User: The target is a blue (type 1) copper domain-containing protein from Pseudomonadota, possibly just one domain of it, and the binder is a nanobody.

Target: MTRRSWVALAATLAMGLVGGQAQARPAVVKVSLWDRGAMSMAMLERGPMMGMEAGHMPNGPMGISVSTATVPAGDVTFNVTNDSTVMEHEMVVSPVKDERTPLPYNKAAQKVDEDAAGHLGEVAELAQGQKGSLTLSMKPGRYVLYCNIAGHYALGMWTLLTVK

Starting nanobody: QVQLQESGGGLVQAGGSLRLSCAASAAISSIFLVGWYRQAPGKERAAAAAALLGGGTLAADSVKGRFTISRDNAKNTVYLQMNSLKPEDTAVYYCAALLSVWDREKYWGQGTQVTVSS

What does the site look like?

Model: It combines helical target residues, including M41, L44, A154 and L155, with loops carrying E45 to P48, M50, M87, Y105, K107, Q110 and I149 to G151. Numbering runs sequentially along each chain, with no antibody scheme. All structures and binding effects here are computed, not measured.

User: Each step mutates the baseline, the best nanobody so far. After L53H, G54K and L58F, how well does it bind?

Model: Probably far less well. In CDR2, L53 lies against target A150, G54 grazes target I149, and L58 covers target G37, S40 and M41. The variant has no reliable docking, so the three mutations cannot be judged separately.

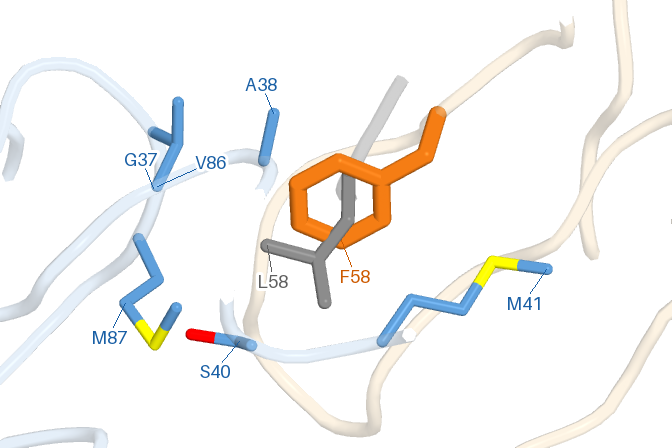
L58F beside target G37, S40, M41 and M87, with the old side chain gray, the new one orange and target residues blue. Dashes in these pictures mark polar contacts in a single prediction; some don't hold up in repeat predictions, and the text doesn't count them.

User: Imagine a version differing only by G54L. How would its affinity compare?

Model: Predicted affinity is much lower, and again no convincing complex forms. Glycine has no side chain and allows unusual backbone angles, so leucine may crowd the target near I149 or distort the CDR2 turn.

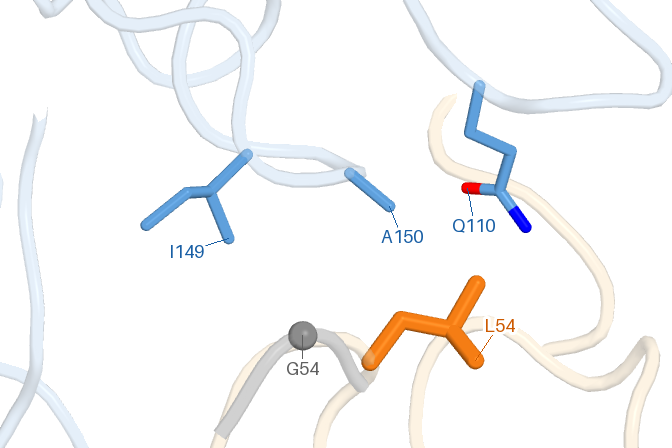
G54L beside target Q110, I149 and A150.

User: True or false: the variant with L33W and L98K binds less tightly than the baseline.

Model: False; it is predicted to bind more tightly and becomes the baseline. In CDR1, W33 keeps leucine's contact with target L44 and adds a hydrogen bond to its backbone. In CDR3, L98 has no lasting contact, whereas K98 bonds to the backbone of target E45. Both new side chains can donate hydrogen bonds, which leucine cannot, though either might account for the gain.

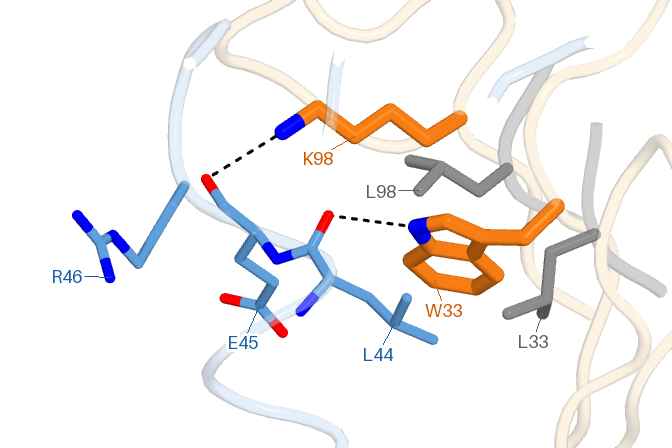
L33W and L98K beside target L44, E45 and R46.

User: Is L53I bad news for binding?

Model: No, the prediction is good news, and I53 is carried forward. Like leucine, it rests against target Q110 and A150, but the neighboring binder G54 now forms a backbone-to-backbone hydrogen bond with target A150. Isoleucine branches closer to the main chain, which may position the loop for that bond.

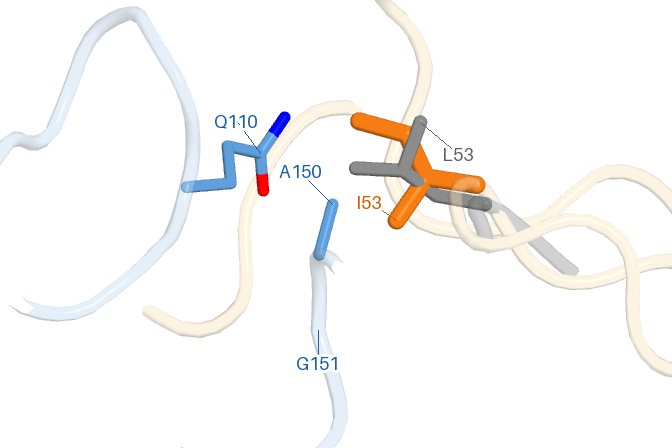
L53I beside target Q110, A150 and G151.

User: Statement: A50L, S100N and W102Y would impair recognition of the target. True?

Model: Not true; recognition is expected to improve, and all three enter the baseline. In CDR2, A50 only brushes target M41 and L44, while the longer leucine nestles against both. In CDR3, position 100 stays marginal at target Q110, and Y102 loosens tryptophan's hold on target P48, M50, Y105 and K107. The binder's G54 bond also disappears. L50 looks the likeliest contributor, but this step does not isolate it.

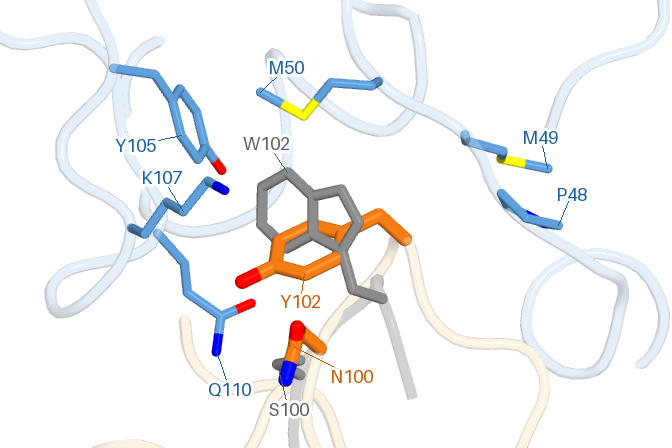
W102Y and S100N beside target P48, M50, Y105, K107 and Q110.

User: Following G54Y and R104W, how does the binder compare with the baseline?

Model: It is predicted to bind far worse, with no dependable placement. G54 sits just by target I149 and A150, and R104 in CDR3 leans on target G47 and P48. Bulk at 54 is suspect, given G54L, so this says little about W104.

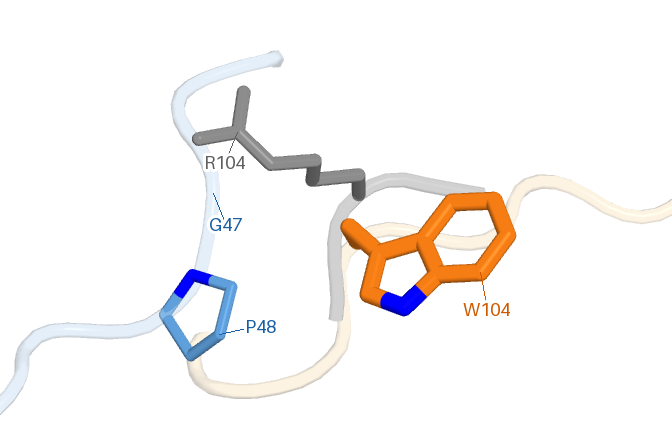
R104W beside target G47 and P48.

User: After N100F and V101L, how well does it bind?

Model: Probably much less well. F100 makes fuller contact with target Q110. However, V101 touches target M49, A154 and L155 and bonds backbone to backbone with M49, while L101 keeps only A154. Binder W33 also loses its bond to target L44. The larger side chains may unsettle CDR3 and its neighbors.

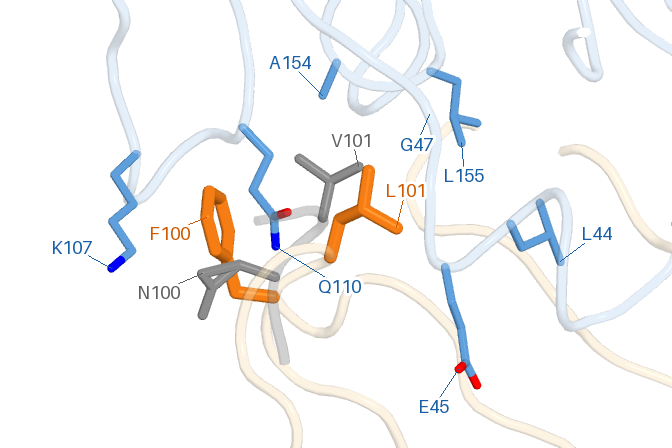
V101L and N100F beside target L44, K107, Q110, A154 and L155.

User: Imagine a version differing from the baseline only by L50A. How would its affinity compare?

Model: Computed affinity is lower. Alanine still meets target M41 but no longer reaches target L44, and binder F32 and K98 lose contacts with that residue too. This lone reversal supports leucine at 50, plausibly because it fills the greasy space between target M41 and L44.

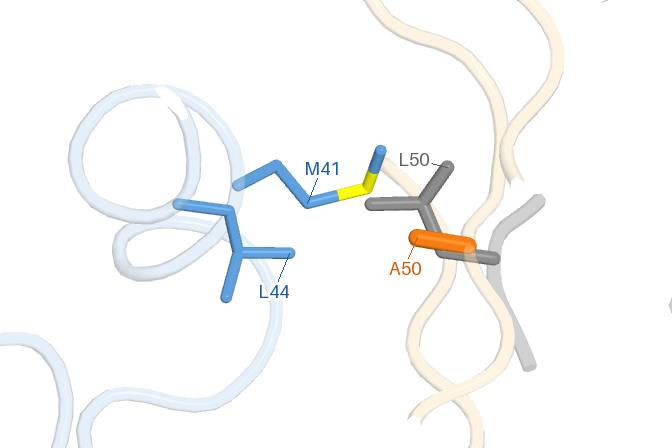
L50A beside target M41 and L44.

User: True or false: the variant with N100Q and V101I binds less tightly than the baseline.

Model: True, it is predicted to bind less tightly. Q100 settles against target Q110, and I101 keeps target A154 and L155. But valine's contact and backbone bond with target M49 are gone, as is the bond from binder K98 to target R46. Enlarging this pair again seems to cost more than it adds.

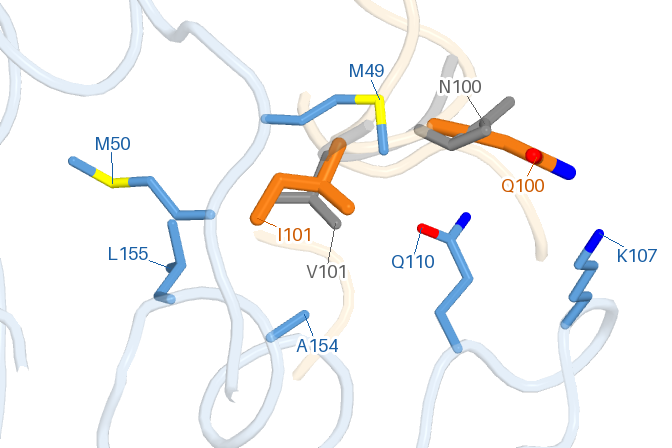
V101I and N100Q beside target M49, Q110, A154 and L155.

User: Are F32V and K98Y bad news for binding?

Model: Yes, very bad news in the prediction, which finds no trustworthy binding mode. F32 in CDR1 spans target L44, G151 and L155, and K98 bonds to the backbone of target L44 and R46. Valine may be too short for the first job, and tyrosine too rigid for the second.

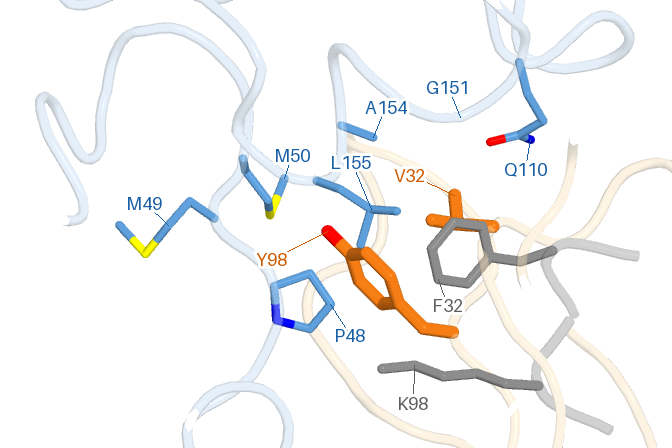
F32V and K98Y beside target P48, M50, G151 and L155.

User: Statement: T57E, L58S and Y102F would impair recognition. True?

Model: True, recognition is expected to suffer severely, and the docking becomes uncertain. T57 skims target V86, L58 covers target G37 and M41, and Y102 lightly meets target P48, M49, M50 and K107. Putting a charge and a small polar group by nonpolar surface could be costly, but no single mutation can be blamed.

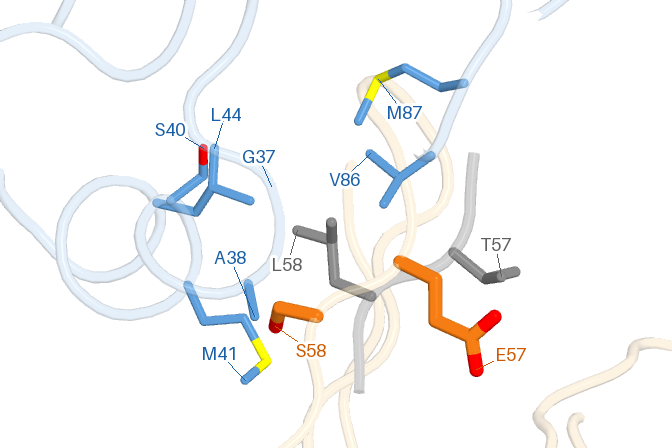
L58S and T57E, with the variant laid onto the earlier design's pose, beside target G37, M41, V86 and M87.

User: Following V34I, Y102F and K106A, how does the binder compare with the baseline?

Model: It is predicted to bind better, and this becomes the baseline. F102 fits against target P48, M50, Y105 and K107 more closely than tyrosine, perhaps because it has no hydroxyl to accommodate. The bond from binder G54 to target A150 returns. Position 34 makes no stable target contact and 106 only grazes target E45, before and after, so contacts do not reveal their share.

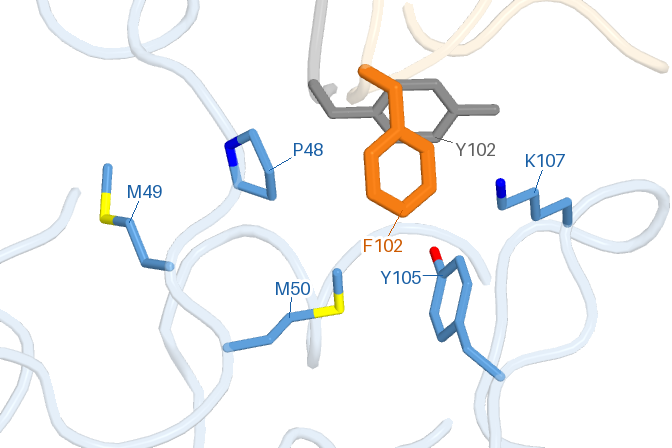
Y102F beside target P48, M49, M50, Y105 and K107.

User: After S30A and G54A, how well does it bind?

Model: Probably far less well, and the binder shifts on the target. Position 30 in CDR1 loses its backbone hydrogen bond to target Q110. A54 loses glycine's bond to target A150 and merely brushes target K107. Even a methyl group may be too much at 54, although S30A could contribute.

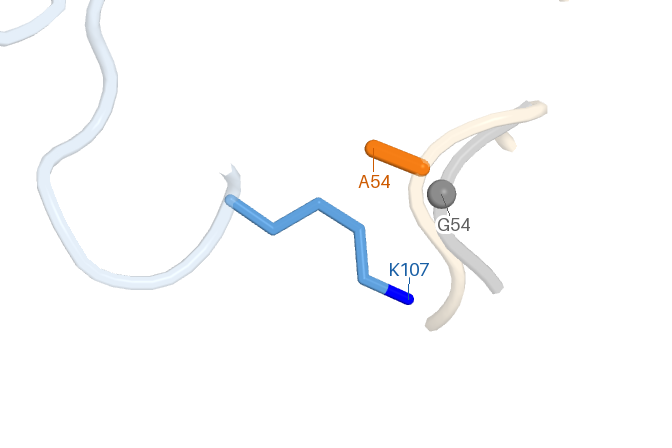
G54A beside target K107, with the old binder laid onto the new pose.

User: Imagine a version differing only by L52F and G56A. How would its affinity compare?

Model: Predicted affinity is much lower, with a displaced binder. L52 rests on target M87, whereas F52 meets target L44 instead. G56's faint contact with target M87 vanishes, and binder I53 leaves target Q110 and A150. This part of CDR2 seems to have little room for added bulk.

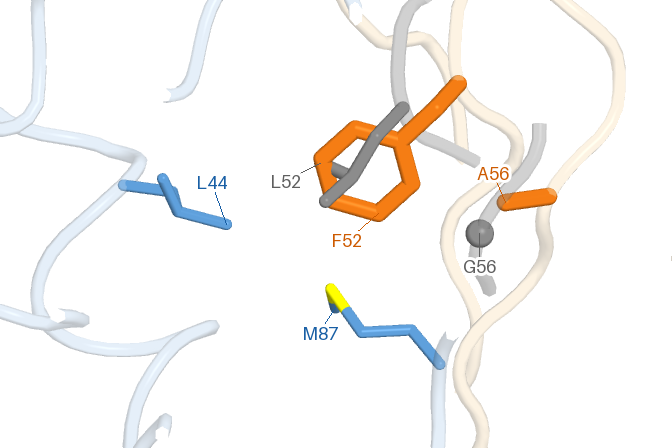
L52F and G56A beside target L44 and M87.

User: True or false: the variant with W33L, N100S and F102W binds less tightly than the baseline.

Model: True, far less tightly by prediction, and its position changes. L33 touches target M43, giving up tryptophan's contacts with target L44 and E45 and its hydrogen bond. S100 lacks the bond that N100 makes in this baseline to the backbone of target K107. W102 keeps phenylalanine's partners, so suspicion falls more on the other two.

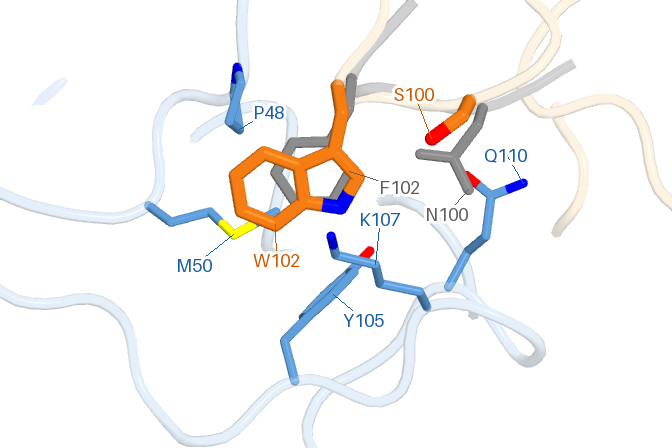
F102W and N100S beside target P48, M50, Y105, K107 and Q110.

User: Are S30T, F32I and W33Y bad news for binding?

Model: Yes, the predicted loss is large. T30 preserves the backbone bond to target Q110, but I32 loses target G151. Y33 trades target L44 for contact with target M41 and a hydrogen bond to target E45. Bonds from binder G54, N100 and V101 also disappear, suggesting that the CDR1 rings help seat the other loops.

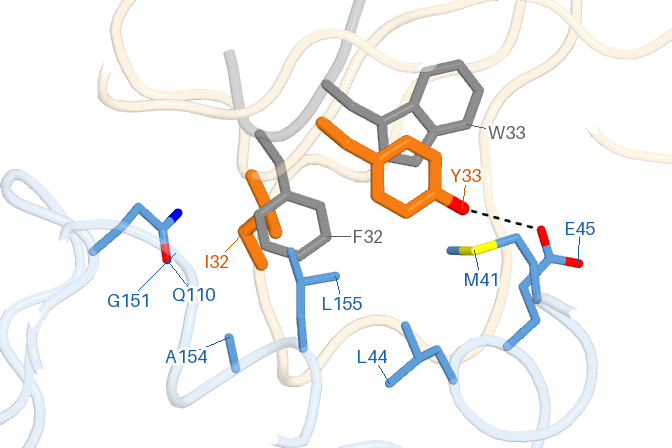
F32I and W33Y beside target M41, L44, E45, Q110, G151 and L155.

User: Which design comes out best overall?

Model: The one from the step with V34I, Y102F and K106A. Relative to the start, it carries L33W, V34I, A50L, L53I, L98K, S100N, W102F and K106A. It is predicted to bind far better, with a confidently modelled interface.

Final nanobody: QVQLQESGGGLVQAGGSLRLSCAASAAISSIFWIGWYRQAPGKERAAAALALIGGGTLAADSVKGRFTISRDNAKNTVYLQMNSLKPEDTAVYYCAAKLNVFDREAYWGQGTQVTVSS

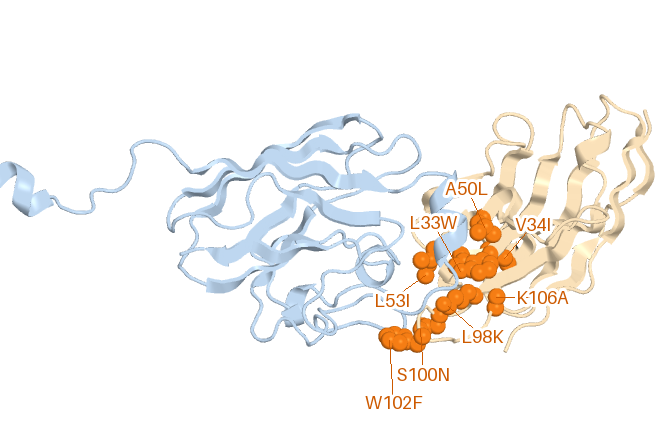
The whole final complex, with the target pale blue, the binder pale orange and side chains that differ from the start as orange spheres.

User: What does this target want from a binder?

Model: The predictions favor close nonpolar contact, supported by hydrogen bonds to the target's backbone. They favor aromatic binder residues in three places: F32 against target G151 and L155, W33 on target L44, and F102 among target P48, M50, Y105 and K107. CDR2 does best with aliphatic L50, L52, I53 and L58 across target M41, M87 and A150, and with glycine at 54. In CDR3, they favor hydrogen-bond donors K98 and N100 toward target R46 and K107, beside a compact V101 near target A154.

They disfavor every side chain tried at binder 54, alanine at 50, added bulk at 52 and 56 or at 100 and 101, and the tested replacements of F32, W33 and L58. Only L53I, G54L and L50A are tested alone, so the other preferences are inferences from grouped mutations.